# An antibody Fv against the Ronaldovirus ssDNA binding protein

Target, the ssDNA binding protein of Ronaldovirus: MSNTRIQLSDKSIRNGWKLAAETERGQLFQFTPLGGPDRVDYSLFVRYTRNNAVAEAKTRAGMDGRIIGEVRTNAKGKRETVQMILDSANA

Starting Fv, numbered sequentially along each chain: VH: EVQLVQSGAEVKKPGESLRISCKGSGYTFTVYALEWVRQMPGKGLEWMGDIEPFESTANYSPSFQGHVTISADKSISTAYLQWSSLKASDTAMYYCARFGGGGGEIESYWGQGTLVTVSS VL: DIVMTQTPLSLPVTPGEPASISCKSSQSLLDSDSGKNYLTWYLQKPGQSPQLLIYWASNRASGVPDRFSGSGSGTDFTLKISRVEAEDVGVYYCQNDFSDEATFGQGTKLEIK

Co-folded model of the target and the binder:
């Protein structure tokens, strides 16, 4: 696992996110702060390039809900924005 | 055994729509990205884009952004390449491919290709 | 958007002799975290789908004969065939696997002369 993927995974755990799934090119994080295992308040899917840089990300309400936030492929500071999303749920 | 099986050859007219498919088997479809590659007659390979099937996240070459749609149906392990309005310049061989792998190795699997002919 | 430039575009070779193909990228393909160069080589034999030869600039894919070798780092890469055989004819492509746009080189057509 690349340095970026390790850092985001470690940050997610510290901030109450669960790494719920991992694919070759992505990580799914789910935020379930006080609910049981059946309640997901937010999910964040991060897509990586083949060299494991953040390529884009999407935040959804609940598990499969509408997209409520995006980090687009042409955005600046993509890794930093993902880090802030992971931090903000804990605030 | 990993296989990528593509839909059959197509003969179309300019302005018609088309969707071609690539069905993956022998692996967990949602774990690996699928890529689309165009090869115009007598020309080289061109990367068109890919899709991450877990979230249906498509990524496009700037040359193809807005010309094609890449999608997937993970319930049937199938990726699609789609045109809303074909042009004669879309005449080409189209390949789907899976590139990547876990651990310390890379693997590459290619479909057999789908020949699309667009002529009036 | 990384431009991949192959030379030569046509390579006639006498059987049994070596062949060398250059691929240059407009940006470095070296990932500092992993130390890997994200450069891939393919062969497309006549009438066939492409097949993987080399990944990460120098790693032979499974089943690829050891007469094929890849080298280089950063922006300059080379594919070598130590002794060309008739079955090696086809078009060789390099591909950038570093950026989100996985661009190919133009291809090098290897032919027996």
């Amino acid at each position: 696992m690349s340095n970026t993927r390790i850092q985001l995974s470690d940050k997610s755990i510290r901030n109450g996110w669960k790494l719920a799934a991992e694919t070759e090119r992505g990580q799914l994080f789910q935020f379930t702060p006080l609910g049981g295992p059946d309640r997901v308040d937010y999910s964040l899917f991060v897509r990586y390039t083949r060299n494991n840089a953040v390529a884009e990300a999407k935040t959804r309400a609940g598990m499969d809900g509408r997209i409520i936030g995006e980090v687009r492929t042409n955005a600046k500071g993509k890794r930093e924005t993902v880090q802030m999303i992971l931090d903000s749920a804990n605030a | 055994e990993v296989q990528l099986v593509q839909s059959g050859a197509e003969v179309k007219k300019p302005g018609e729509s088309l969707r071609i498919s690539c069905k993956g088997s022998g692996y967990t479809f949602t774990v690996y990205a699928l890529e689309w590659v165009r090869q115009m007659p007598g020309k080289g390979l061109e990367w068109m884009g890919d899709i991450e099937p877990f979230e249906s996240t498509a990524n496009y070459s700037p040359s193809f952004q807005g010309h094609v749609t890449i999608s997937a149906d993970k319930s049937i392990s199938t990726a699609y390449l789609q045109w809303s309005s074909l042009k004669a310049s879309d005449t080409a061989m189209y390949y789907c491919a899976r590139f990547g792998g876990g651990g310390g190795e890379i693997e590459s699997y290619w479909g057999q290709g789908t020949l699309v002919t667009v002529s009036s | 958007d990384i431009v991949m430039t192959q030379t030569p575009l046509s390579l006639p070779v006498t059987p049994g002799e070596p062949a060398s193909i250059s691929c240059k990228s407009s940006q470095s393909l070296l990932d500092s975290d992993s130390g890997k160069n994200y450069l891939t080589w393919y062969l497309q034999k006549p009438g066939q789908s492409p097949q993987l030869l080399i990944y990460w600039a120098s790693n032979r894919a499974s089943g690829v004969p050891d007469r094929f070798s890849g080298s280089g780092s950063g922006t300059d890469f080379t594919l070598k065939i130590s002794r060309v055989e008739a079955e090696d004819v086809g078009v060789y492509y390099c591909q950038n696997d570093f950026s989100d746009e996985a661009t190919f080189g133009q291809g090098t057509k290897l032919e027996i002369k």

No experiments stand behind these structures or binding outcomes; all are predictions.

## CDR-H1, CDR-H2 and the VL loops

Round 1 paired VH Val31Ile with VH Phe54Gly, and predicted binding moved sharply downward from the starting design, which remained the template (the best design so far). VH Val31 had made a backbone hydrogen bond with target Glu24, while VH Phe54 lay against target Ala21, Thr23, Leu28 and Phe45. The variant could not be placed reliably on the target. Isoleucine can offer the same backbone bond, so losing the ring was the likelier cause, though neither mutation was tested alone.

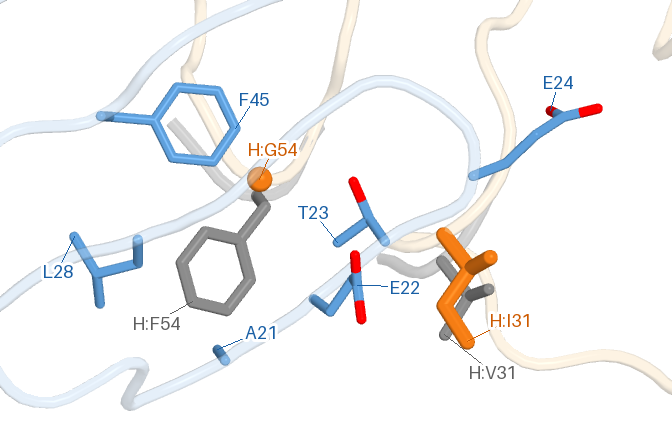
VH Val31Ile and Phe54Gly laid onto the template's pose, with old side chains gray, new ones orange, and target residues, including Thr23, Glu24 and Phe45, blue. These views use one predicted model apiece and draw its polar contacts as dashes; the description keeps to bonds found in a majority of the models.

In round 2, the predicted affinity conferred by VL Tyr38Trp and VL Phe98Leu trailed that of the template. VL Tyr38 had rested against target Arg50 and Asn51, and VL Phe98 against the same asparagine. Reshaping both neighbors may have spoiled the fit, but the new pose was too uncertain to tell.

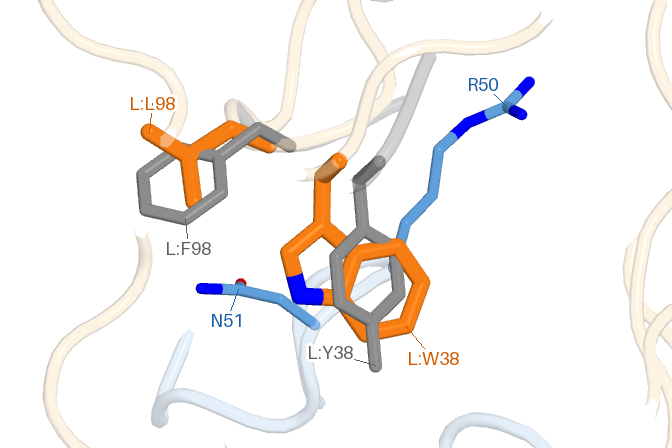
VL Tyr38Trp and Phe98Leu beside target Arg50 and Asn51.

As a result of VH Phe54Trp and VH Thr57Asp in round 3, much predicted affinity was lost. No dependable pose emerged. Tryptophan may have been too bulky for the patch around target Phe45. VH Thr57 had touched target Arg47, so an aspartate might have attracted that arginine, but any such benefit did not rescue the pair.

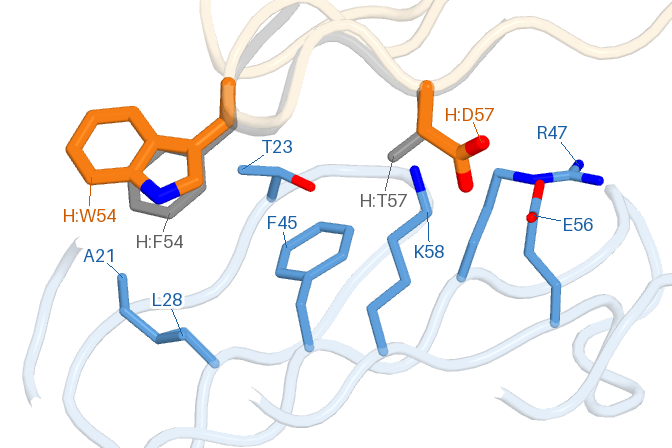
VH Phe54Trp and Thr57Asp laid onto the template's pose, near target Thr23, Phe45 and Arg47.

Round 4 looked at VL Asp31Gly with VL Asp100Asn, and the prediction was greatly reduced binding. VL Asp31 had only grazed target Asn51, whereas VL Asp100 had formed a salt bridge with target Arg47 and touched target Thr49. Asparagine keeps roughly the shape of aspartate without its charge, which made the bridge the main suspect, although the variant's contacts were unresolved.

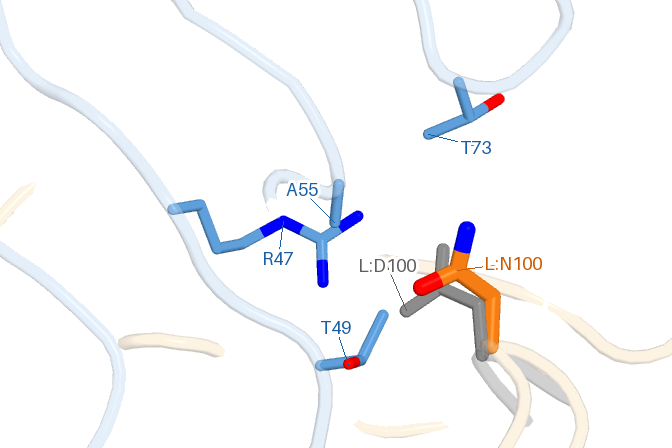
VL Asp100Asn with target Arg47, Thr49, Ala55 and Thr73.

With VH Val31Pro and VH Thr57Ser in round 5, the direction of predicted binding was steeply downward. The model settled on no clear pose. Proline may have distorted the backbone that bonded to target Glu24, while serine lacked a methyl group that may have helped VH Thr57 sit against target Arg47.

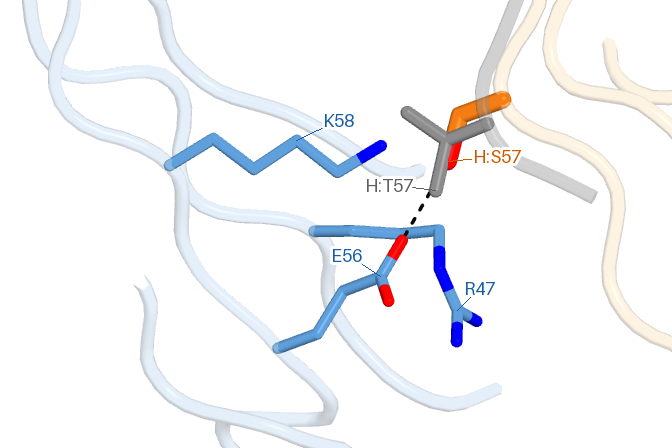
VH Thr57Ser near target Arg47, Glu56 and Lys58.

In round 6, the computed affinity with VH Val31Asn and VH Phe54Leu exceeded that of the template, and both mutations were carried forward. VH Asn31 kept the backbone bond with target Glu24. VH Leu54 lay against target Thr23, covering less than the ring had. A smaller hydrophobic side chain evidently sufficed, but the contacts did not explain the gain or assign it to either mutation.

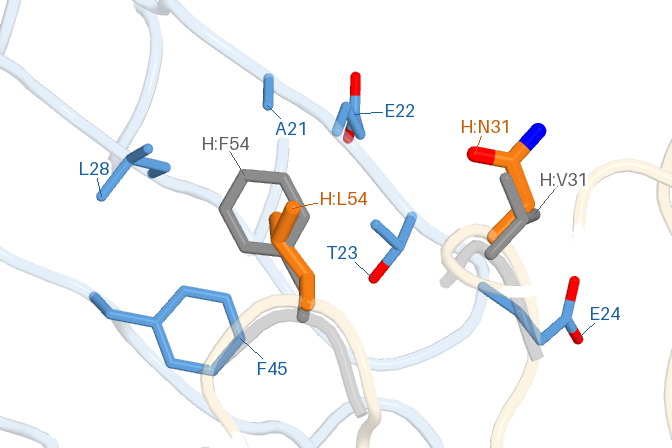
VH Phe54Leu and Val31Asn near target Thr23, Glu24 and Phe45.

## CDR-L3 and its surroundings

Round 7 introduced VH Gly100Lys and VL Asp100Lys, at a large cost in predicted affinity. VH Gly100 had merely brushed target Glu24, but the VL mutation put a positive charge where an acid had paired with target Arg47. No trustworthy pose was found. Together with round 4, this suggested that the arginine favored a negative partner at VL position 100.

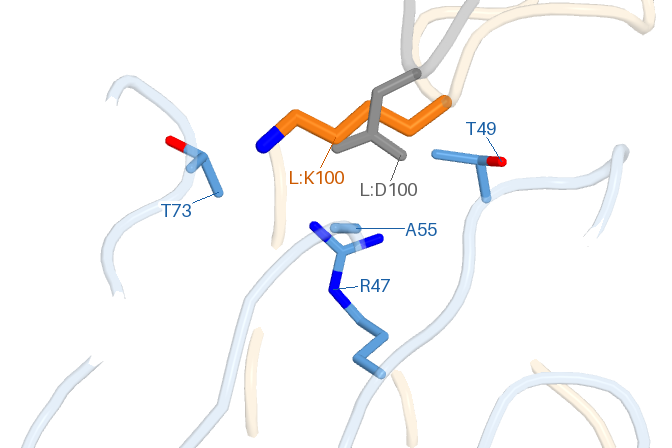
VL Asp100Lys laid onto the template's pose, near target Arg47 and Thr49.

Round 8 examined VH Asn59Asp with VL Asp97Trp, and the predicted call was much weaker binding. VH Asn59 had leaned on target Arg47, and VL Asp97 had been salt-bridged to target Arg50. The large indole may have crowded that second arginine, but without a reliable pose the VH mutation could not be ruled out.

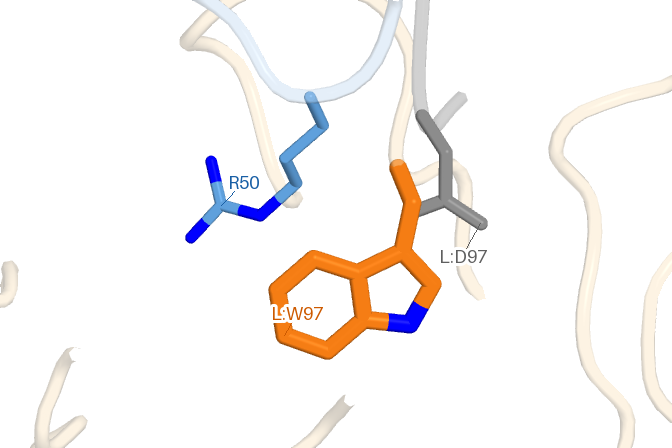
VL Asp97Trp beside target Arg50.

Round 9 combined VL Tyr38Trp with VL Ser99Gly, and predicted binding moved upward, making this variant the template. VL Trp38 covered target Arg50 and Asn51 as tyrosine had. VL Ser99 had made no lasting contact, but the glycine's backbone hydrogen-bonded to both residues, perhaps because glycine can adopt conformations that serine disfavors. The gain came despite losing the salt bridge from VH Glu35 to target Arg25 and the packing of VL Asp97 against target Arg50. The tryptophan, also present in round 2, was therefore acceptable in this combination.

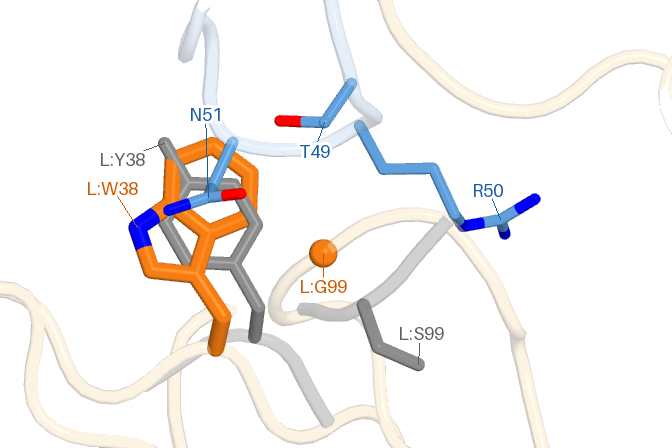
VL Tyr38Trp and Ser99Gly with target Thr49, Arg50 and Asn51.

## The CDR-H3 glycines and neighboring loops

In round 10, the modelled affinity with VH Ala33Pro and VH Gly102Ser roughly equalled that of the template, which was kept. Proline retained alanine's contact with target Arg25 and added target Glu24, while VH position 102 had no steady contact before or after. VH Leu54 shifted from target Thr23 to Phe45, and VH Phe99 left target Arg50, so gains and losses may have cancelled.

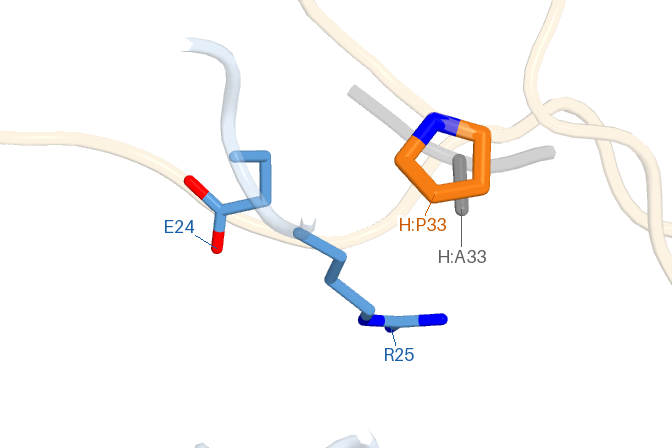
VH Ala33Pro beside target Glu24 and Arg25.

As a result of VH Ala33Pro and VH Gly103Tyr in round 11, predicted affinity was neither clearly gained nor lost, and the template stood. Proline again met target Glu24 and Arg25. The tyrosine reached target Met1, where glycine had held no steady contact. The VH Glu35 bridge and VL Asp97 packing lost in round 9 returned, showing that added contacts need not improve a prediction.

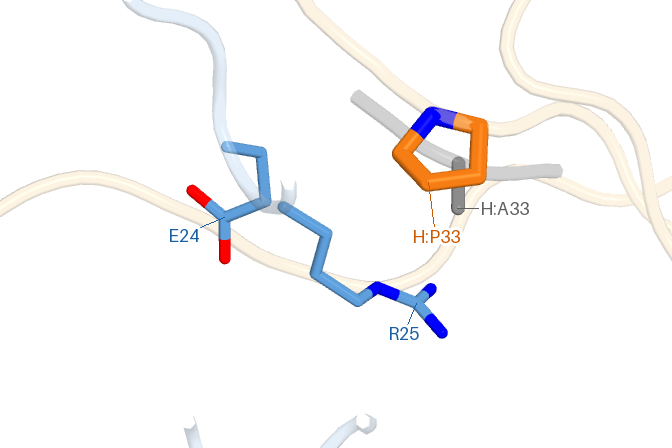
VH Ala33Pro with target Glu24 and Arg25.

Round 12 looked at VH Gly102Ser with VL Phe98Leu; they were predicted to do little to binding, and neither was kept. The serine again found no partner, and leucine took over the ring's contact with target Asn51, suggesting that this contact did not require an aromatic. Elsewhere, VH Glu52 settled against target Arg25 and VL Asp97 against target Arg50.

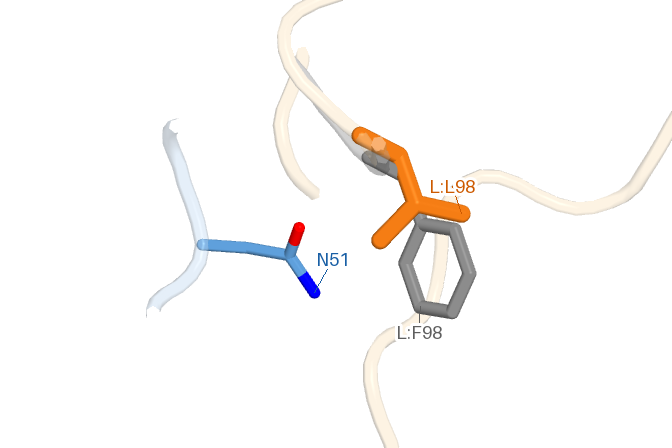
VL Phe98Leu beside target Asn51.

With VH Gly103Tyr and VL Asp97Thr in round 13, the predicted direction was upward, and both entered the template. Unlike the glycine, VH Tyr103 lay against target Thr23 and Glu24 and hydrogen-bonded to the latter's backbone. VL Thr97 gave up the salt bridge to target Arg50, but VH Asp50 formed one instead. VH Ala33 gained a backbone bond to target Glu24, and VH Glu35 regained target Arg25. Meanwhile, VH Glu52 lost a hydrogen bond to target Thr23, and VH Asn59 and Phe99 parted from target Arg47 and Arg50, respectively. The same tyrosine had sat differently in round 11, so its value probably depended on the surrounding residues.

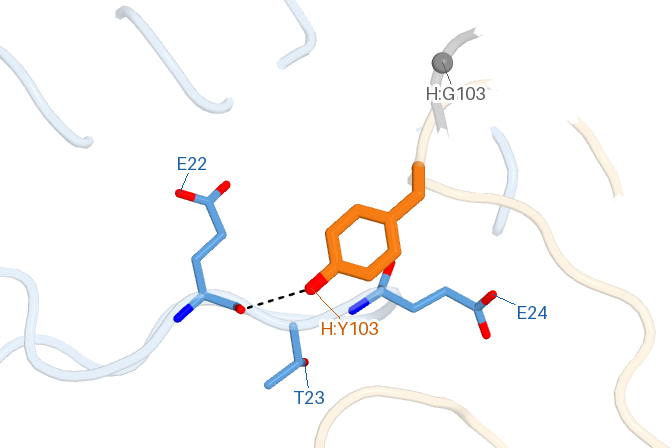
VH Gly103Tyr near target Glu22, Thr23 and Glu24, with the earlier binder laid onto the new pose.

## CDR-H2 and VH position 102

In round 14, the expected affinity with VH Leu54Gly and VH Gly102Ser fell far behind that of the template. VH Leu54 had covered target Thr23 and Phe45, and VH Gly102 by now shared a backbone hydrogen bond with target Arg50. The variant had no credible pose. Stripping VH position 54 echoed round 1, but the previously tolerated serine might also have disturbed a backbone that had become engaged.

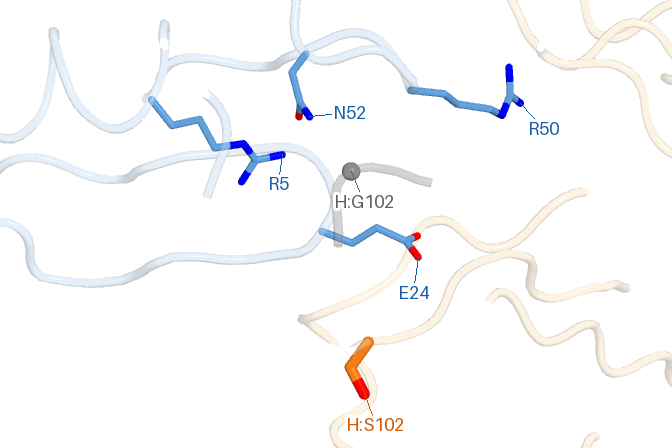
VH Gly102Ser laid onto the template's pose, near target Arg5, Glu24, Arg50 and Asn52.

As a result of VH Thr57Pro and VH Gly102Ala in round 15, predicted affinity dropped heavily, and the template was unchanged. The new contacts could not be established. Proline may have bent CDR-H2 where threonine met target Arg47, and even alanine's methyl group might have hindered the backbone's approach to target Arg50.

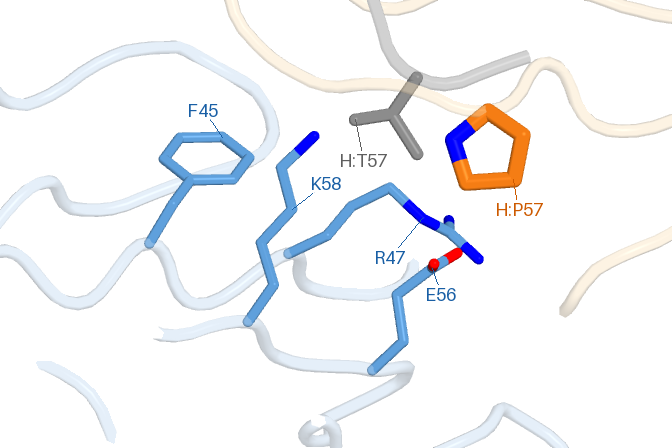
VH Thr57Pro laid onto the template's pose, near target Phe45, Arg47, Glu56 and Lys58.

## The whole interface

The best design came from round 13 and carried VH Val31Asn, Phe54Leu and Gly103Tyr with VL Tyr38Trp, Asp97Thr and Ser99Gly. It was predicted to bind far better than the start, and its interface was modelled with moderate confidence.

Its sequence: VH: EVQLVQSGAEVKKPGESLRISCKGSGYTFTNYALEWVRQMPGKGLEWMGDIEPLESTANYSPSFQGHVTISADKSISTAYLQWSSLKASDTAMYYCARFGGGYGEIESYWGQGTLVTVSS VL: DIVMTQTPLSLPVTPGEPASISCKSSQSLLDSDSGKNWLTWYLQKPGQSPQLLIYWASNRASGVPDRFSGSGSGTDFTLKISRVEAEDVGVYYCQNTFGDEATFGQGTKLEIK

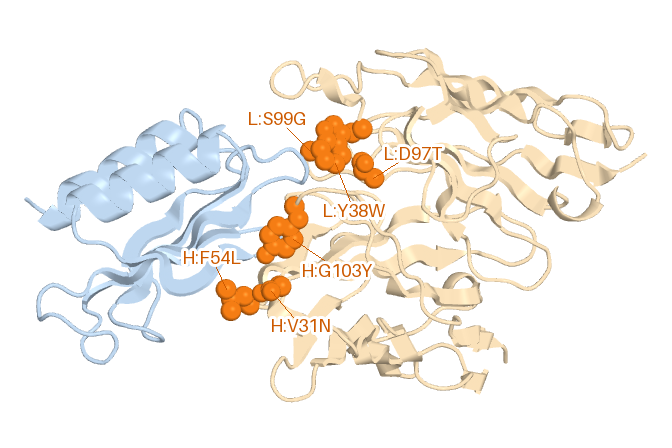
The final complex, with the target pale blue, the binder pale orange and side chains that differ from the start as orange spheres.

The predictions favored acids facing the target's arginines: VH Glu35 and Asp50 for target Arg25 and Arg50, VH Glu55 for target Arg60, and VL Asp100 for target Arg47. Of these, only VL Asp100 was mutated, and both variants lacking its charge fared much worse. For packing, they favored a medium-sized hydrophobic residue at VH 54 against target Thr23 and Phe45, tyrosine at VH 103 beside target Glu24, and an aromatic at VL 38 over target Arg50 and Asn51. VL 98 accepted leucine or phenylalanine. Around target Arg50 they favored small residues, with threonine at VL 97 and glycines at VL 99 and VH 102 offering backbone hydrogen bonds.

Because mutations came in pairs, each preference remained an inference. On that evidence, the predictions argued against glycine or tryptophan at VH 54, proline at VH 31, replacing VH Thr57, bulk at VL 97, a neutral or positive residue at VL 100, and adding a side chain at VH 102 once its backbone had engaged the target.